Student: The target is a type II toxin-antitoxin system PemK/MazF family toxin, with this sequence: MKQQDLVWVKLPFSDFSGSKIRPAVIVSNNSYNGQGKNVVVCAVTSKLEPKPYSTTLNQENLSEGALPLKSRIRTDKILQIEKSLVEAPFARINNETFDRLVNEAVKLLKRGKE

The starting nanobody, numbered sequentially along its chain, is: QVQLQESGGGLVAAGGSLRLSCAASGNISNIIMFGWYRQAPGKERELVASIVEDDKTLYADSVKGRFTISRDNAKNTVYLAMASLKPEDTAVYYCAAVIQELDISAGEETINYLYWGQGTQVTVSS

Modelled complex:
Amino acid sequence: MKQQDLVWVKLPFSDFSGSKIRPAVIVSNNSYNGQGKNVVVCAVTSKLEPKPYSTTLNQENLSEGALPLKSRIRTDKILQIEKSLVEAPFARINNETFDRLVNEAVKLLKRGKE
Amino acid sequence: QVQLQESGGGLVAAGGSLRLSCAASGNISNIIMFGWYRQAPGKERELVASIVEDDKTLYADSVKGRFTISRDNAKNTVYLAMASLKPEDTAVYYCAAVIQELDISAGEETINYLYWGQGTQVTVSS
Repeated sequence: MKQQDLVWVKLPFSDFSGSKIRPAVIVSNNSYNGQGKNVVVCAVTSKLEPKPYSTTLNQENLSEGALPLKSRIRTDKILQIEKSLVEAPFARINNETFDRLVNEAVKLLKRGKE
Repeated sequence: QVQLQESGGGLVAAGGSLRLSCAASGNISNIIMFGWYRQAPGKERELVASIVEDDKTLYADSVKGRFTISRDNAKNTVYLAMASLKPEDTAVYYCAAVIQELDISAGEETINYLYWGQGTQVTVSS
């Protein structure tokens, strides 16, 4: 799994033979991804209301694969997760979209004026 | 509940062809994605191919040009046509399906479920 991959992430226990999954974007760099048991992701939501600290995700924002549903990447929902919870990728976001995602994350993390 | 049943695996000589099938049954109102995965002994399960729509596909680099994923929506079945098979293609092949439901209690957030088949063995002899 590589930086910019769109992946399915397993959620806690399901009542079904299937697993509940949610989409996420791998944002950690490939040096980090190659070391240890974890990756860092941004959550992806099907809620499309424009919000700060997020990036719209459509088919045109992908370099590979397909997006089943129009989505929004939450750059305010950053999670470290174990690789064992990540299924194989189903798409990749393009460089322009990833750079926009990083810019939104920087805005989130900058110190505000008091 | 969704059940996935693979078929079409077997033993084949290098350079040969196989066609895998995976039929979905049960509560299958909205399959948004099918995928084929494989796992060789001692290795991690890896994506081979996935399909959202007939022309929206993703292939692993190792199989591009040799494998073709397709789906028959009327039969809720996904196929993997494998040509020019190599010994390194030897693995258990798993079908996967992603089913999407709308969570009424959450309003507009979708819920996705991933289901796996039992797997079918493909063995390519040199």

Tutor: Every structure and outcome here comes from computational prediction, with nothing measured in an assay.

Student: The first mutant changes the binder's V to T at position 52 and L to M at position 114. V52 in CDR2 touches target A66 and P68; L114 in CDR3 touches target I21 and E87, with a backbone hydrogen bond to S19. Does this reduce predicted binding?

Tutor: No, predicted binding holds, so the starting design remains the incumbent. T52 loses target P68, while M114 keeps the old contacts and adds target W8. Both edits roughly preserve size, which may explain the tolerance.

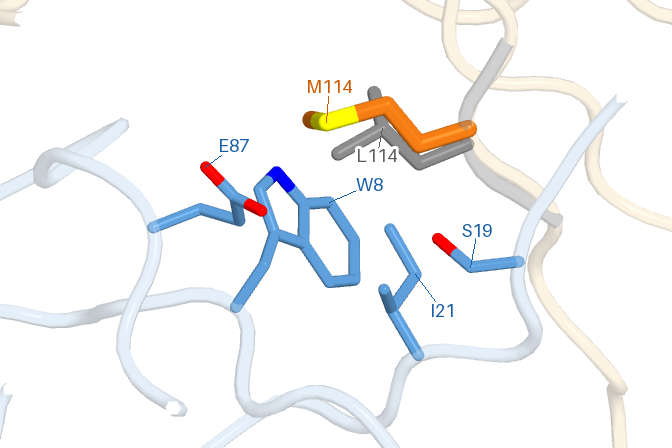
L to M at position 114, with the old side chain gray, the new one orange, and target W8, S19, I21 and E87 blue. These views use one predicted model apiece and draw its polar contacts as dashes; the description keeps to bonds found in a majority of the models.

Student: Binder Y113 lies against target K20. Is the mutant with Y to I at position 113 expected to bind worse?

Tutor: No, about equally, and the incumbent stays. I113 touches target G18 instead, and binder E109 loses its salt bridge to target R22. The aromatic ring appears dispensable.

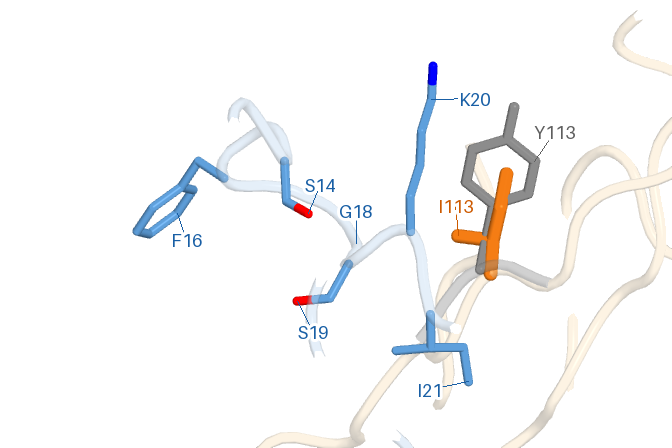
Y to I at position 113, near target G18 and K20.

Student: Take N to R at position 112 and L to T at position 114. N112 touches target W8 and I21 and pairs with the I21 backbone; L114 meets target S19, I21 and E87. Would you predict a stronger or weaker binder?

Tutor: Far weaker, in the prediction. No reliable bound arrangement emerges, so contacts cannot explain it. Adding charge and removing nonpolar bulk beside a hydrophobic patch could both hurt.

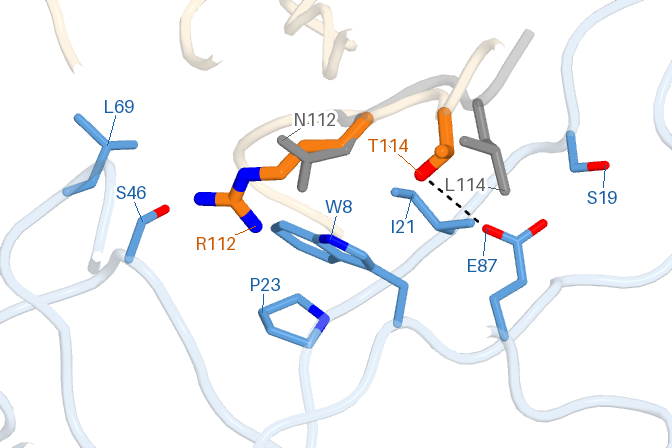
N to R at position 112 and L to T at position 114, near target W8 and I21.

Student: At those same sites, do N to L at position 112 and L to M at position 114 reduce predicted binding?

Tutor: No, they increase predicted binding greatly, making this the incumbent. Both backbone bonds persist, L112 adds target L69, and M114 adds target W8. Leucine probably suits these greasy neighbors better than polar asparagine, though neither edit is tested alone.

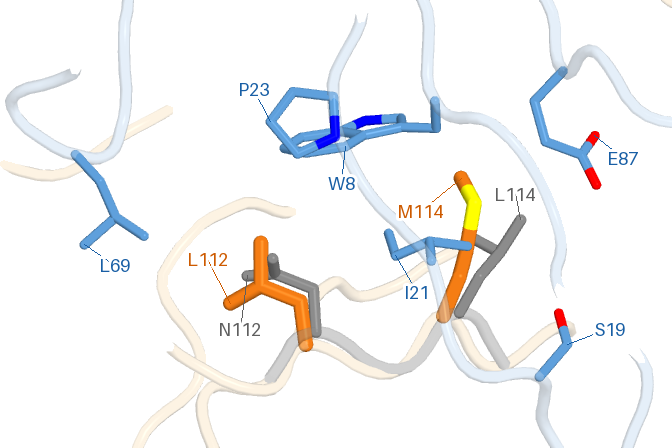
N to L at position 112 and L to M at position 114, near target W8, I21 and L69.

Student: Next are Q to I at position 100 and M to W at position 114. Q100 grazes target L69; M114 contacts target W8, I21 and E87. Is this mutant expected to bind worse?

Tutor: Yes, it is predicted to be worse. I100 remains peripheral, and W114 adds target A88 without losing partners. The contacts don't explain the drop, though a rigid ring may fit less comfortably than flexible methionine.

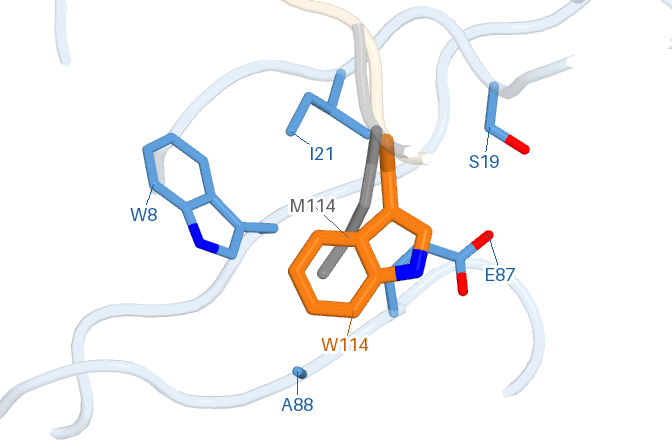
M to W at position 114, near target W8, I21, E87 and A88.

Student: Binder I32 in CDR1 rests on target P68 and L69, and binder Y115 on target S17 and G18. With I to S at position 32 and Y to D at position 115, is modelled binding stronger or weaker?

Tutor: Weaker, as modelled. S32 only brushes target P68, and D115 has no lasting partner. Both smaller, polar replacements probably sacrifice useful packing.

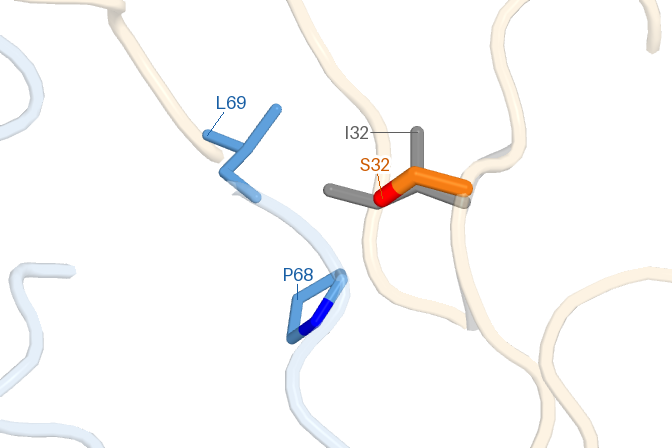
I to S at position 32, near target P68 and L69.

Student: Binder L58 touches target E64 and G65. Does L to A at position 58 reduce predicted binding?

Tutor: No, predicted binding increases, and the edit joins the incumbent. A58 sits against target G65 and A66. A small side chain may let CDR2 settle more easily against this loop.

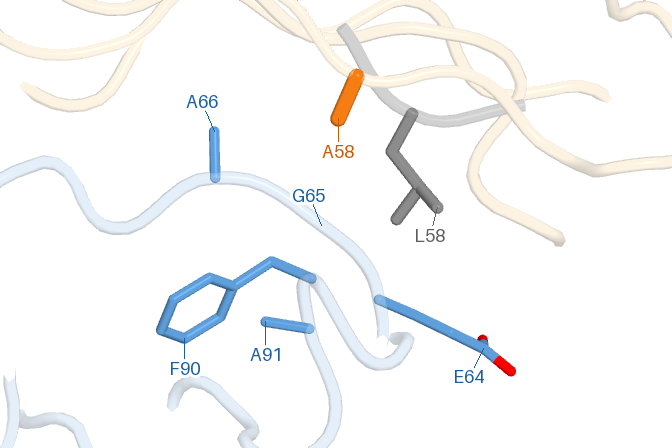
L to A at position 58, near target E64, G65 and A66.

Student: Consider M to L at position 33 and E to Y at position 108. M33 contacts target P68 and F90; E108 skims target K47. Is this mutant expected to bind worse?

Tutor: Yes, the prediction is worse. L33 loses target F90, Y108 finds no stable contact, and binder E109 loses hydrogen bonds to target T45 and S46 despite gaining a salt bridge to K47. Leucine's shorter reach or a disturbed CDR3 could be responsible.

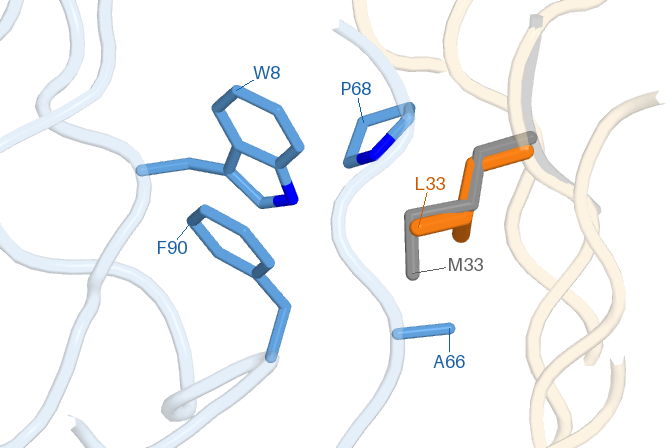
M to L at position 33, near target P68 and F90.

Student: Binder L112 touches target W8, I21 and L69. With V alone replacing it, an edit of L to V at position 112, would you predict stronger or weaker binding?

Tutor: Weaker binding is predicted. V112 keeps its packing and backbone bond with target I21 but loses W8 and L69. Being a carbon shorter, valine probably fills this site less well.

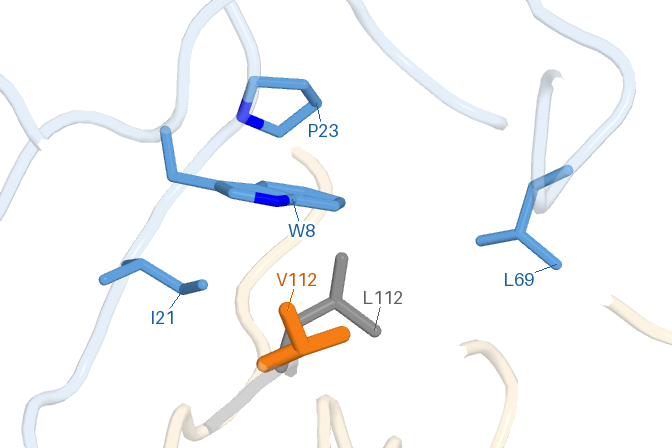
L to V at position 112, near target W8, I21 and L69.

Student: Binder M33 meets target P68 and F90, and binder V52 meets target A66 and P68. Do M to W at position 33 and V to T at position 52 reduce predicted binding?

Tutor: No, they raise predicted binding, and both enter the incumbent. Both positions keep their partners, and W33 adds target W8 and a hydrogen bond to the A66 backbone, while binder L112 loses target W8. Tryptophan's broad ring and NH donor plausibly help, although the gain belongs to the pair.

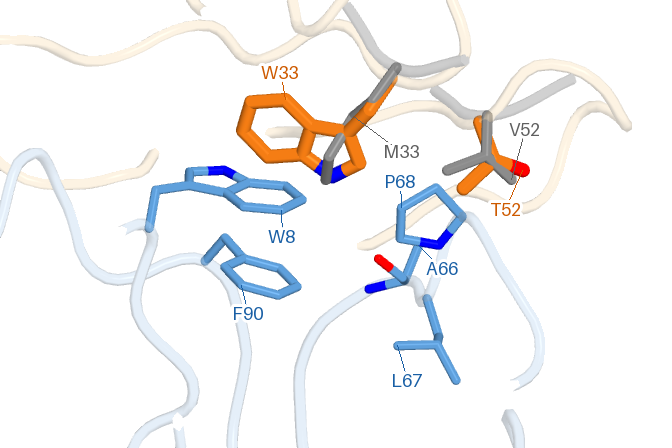
M to W at position 33 and V to T at position 52, near target W8, A66, P68 and F90.

Student: Now take I to W at position 32 and T to R at position 110. I32 touches target P68 and L69; T110 hydrogen-bonds to target S46 through both backbone and side chain. Is this mutant expected to bind worse?

Tutor: Yes, it is modelled as worse. W32 keeps the same partners, and R110 reaches target L69 but loses the side-chain bond. Binder W33 also loses its bond to target A66, so the added bulk may disturb the fit.

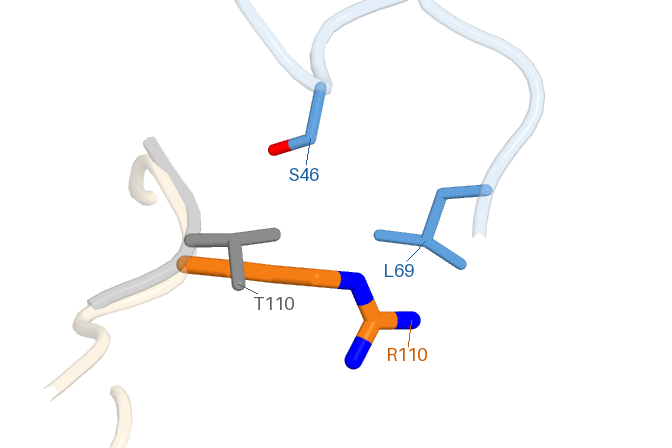
T to R at position 110, near target S46 and L69.

Student: Binder V98 nestles against target W8 and I21, while binder T110 bonds to target S46. With V to Y at position 98 and T to L at position 110, would you predict stronger or weaker binding?

Tutor: Much weaker binding is predicted, with no trustworthy placement from which to read contacts. Tyrosine might crowd the hydrophobic patch, and leucine lacks threonine's hydroxyl.

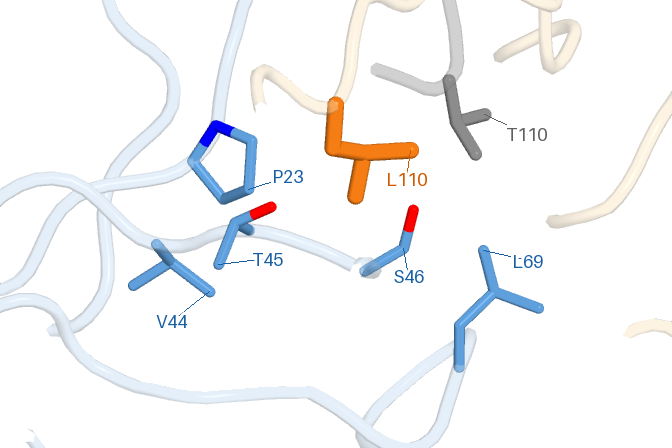
T to L at position 110, near target T45 and S46.

Student: Binder I32 contacts target P68 and L69, and binder S50 hardly reaches target A66. Do I to F at position 32 and S to N at position 50 reduce predicted binding?

Tutor: Yes, predicted binding falls sharply. F32 keeps both partners and N50 bonds to the backbones of target A66 and F90, but binder W33 loses its bond to target A66. Larger neighbors may unsettle that tryptophan.

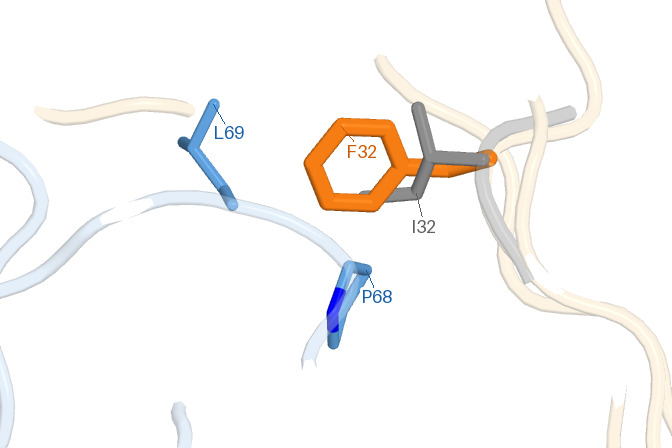
I to F at position 32, near target P68 and L69.

Student: What about T to S at position 52 and L to V at position 112? T52 touches target A66 and P68; L112 touches target I21. Is this mutant expected to bind worse?

Tutor: Yes, far worse by prediction. S52 merely grazes target A66 and L67, while V112 touches target W8 and I21. Hydrogen bonds to target L67, T45 and S46 disappear. Trimming both side chains may loosen the fit, despite new salt bridges from binder E109.

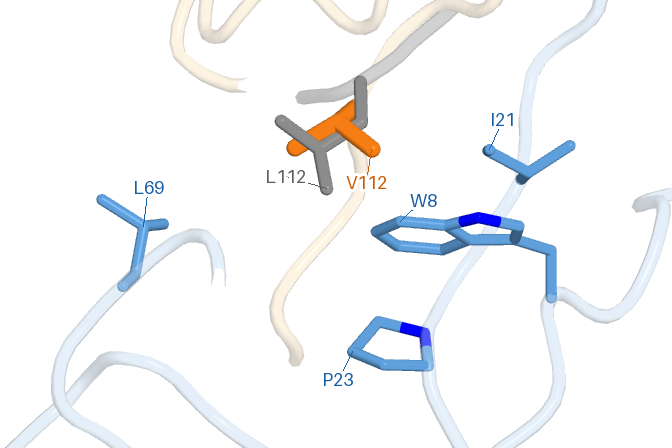
L to V at position 112, near target W8, I21 and P23.

Student: Binder S50 brushes target A66, and binder G107 makes a backbone bond to target K47. With S to R at position 50 and G to A at position 107, is modelled binding stronger or weaker?

Tutor: Far weaker, as modelled. R50 touches target G65 and A66 and bonds to the F90 backbone, but A107 loses its bond, as do binder W33 and Y37. Crowding by arginine or lost glycine flexibility could explain this.

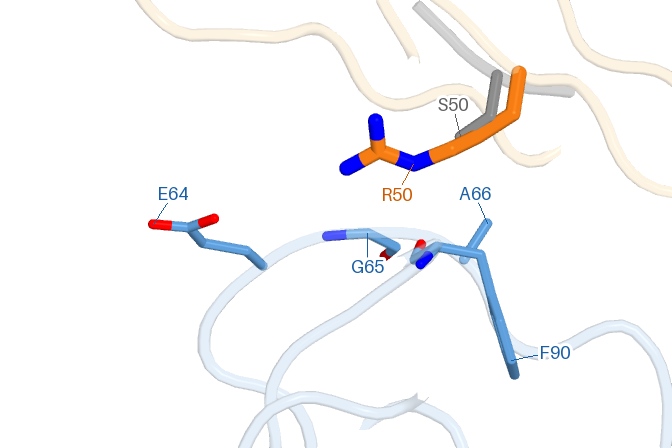
S to R at position 50, near target G65, A66 and F90.

Student: Binder L112 lies against target I21 and pairs with its backbone. Does L to R at position 112 reduce predicted binding?

Tutor: Yes, it reduces predicted binding. R112 keeps those contacts and adds target P23, while binder T110 loses its backbone bond to target S46. A charge probably suits this nonpolar site poorly.

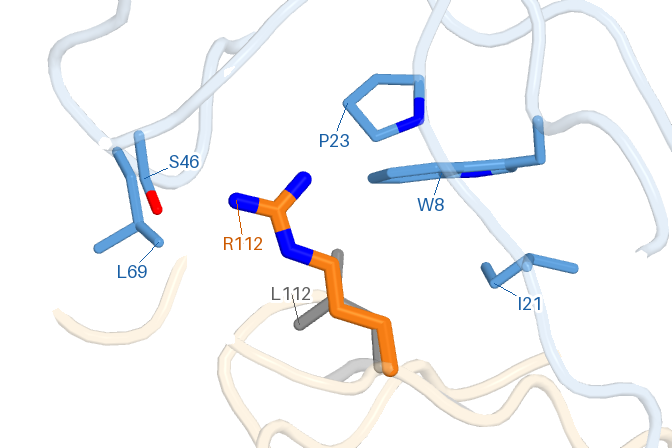
L to R at position 112, near target I21 and P23.

Student: Consider E to K at position 109 and Y to R at position 113. E109 bonds to target T45 and S46; Y113 touches target F16 and K20. Is this mutant expected to bind worse?

Tutor: No, about equally in the prediction, so the incumbent stays. K109 has no steady partner, and binder T110 loses its bonds to target S46. R113 forms a salt bridge with target D15 and bonds to the G18 backbone, though it sits near positively charged K20. Gains and losses may cancel.

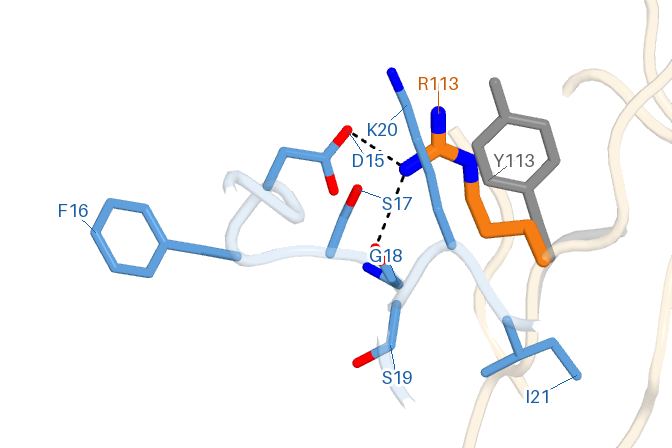
Y to R at position 113, near target D15, G18 and K20.

Student: Binder T110 bonds to target S46, and binder M114 touches target W8, I21 and E87. With T to H at position 110 and M to Q at position 114, would you predict stronger or weaker binding?

Tutor: Weaker is the prediction. H110 scarcely meets target S46, Q114 loses target W8 and E87, and binder Y37 and W116 lose hydrogen bonds. Both the hydroxyl and the nonpolar packing may be missed.

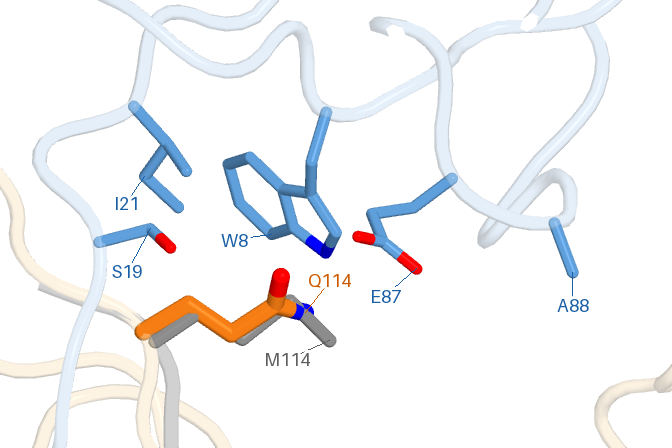
M to Q at position 114, near target W8, I21 and E87.

Student: Binder T52 rests on target A66 and P68, and binder L112 on target I21. Do T to Y at position 52 and L to T at position 112 reduce predicted binding?

Tutor: Yes, predicted binding drops greatly, and the complex is too uncertain to assign contacts. Tyrosine may be too bulky for its site, and threonine too short and polar to replace leucine.

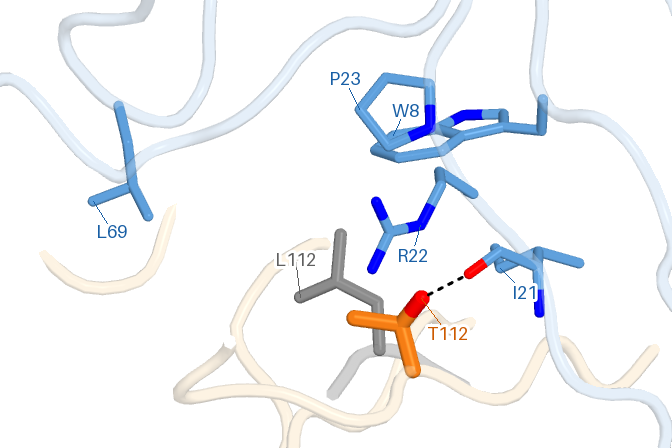
L to T at position 112, near target W8 and I21.

Student: Which design is best overall?

Tutor: The incumbent, predicted to bind far better than the start. It carries M to W at position 33, V to T at position 52, L to A at position 58, N to L at position 112 and L to M at position 114.

Its sequence is: QVQLQESGGGLVAAGGSLRLSCAASGNISNIIWFGWYRQAPGKERELVASITEDDKTAYADSVKGRFTISRDNAKNTVYLAMASLKPEDTAVYYCAAVIQELDISAGEETILYMYWGQGTQVTVSS

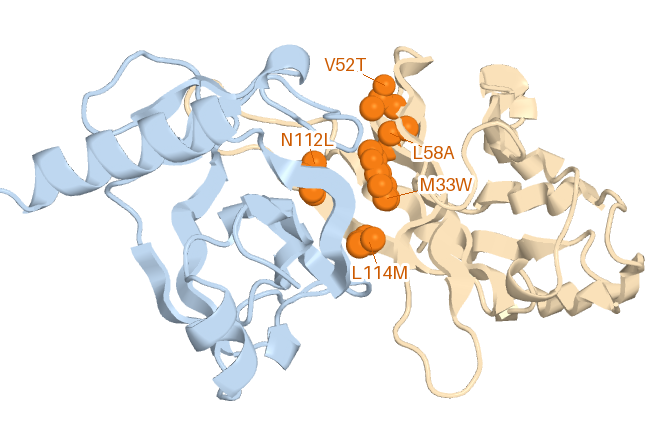
The final complex, with the target pale blue, the binder pale orange and the changed side chains as orange spheres.

Student: What does this target want from a binder?

Tutor: The predictions favor a CDR3 that pairs its backbone with target S19 and I21 and covers the W8 and I21 patch with medium-sized nonpolar side chains, here binder V98, L112 and M114. Binder T110 supplies a hydroxyl for target S46, while position 113 tolerates variety.

Along the target's G65 to L69 loop, they favor binder I32 for nonpolar packing, a broad W33 together with a compact T52, and small residues at positions 50 and 58.

They disfavor shortening or charging binder position 112. Less certainly, because those edits come in pairs, they disfavor extra bulk at positions 32, 50, 98 and 110, and polar or oversized residues at 114. Extra contacts alone do not ensure better predicted binding.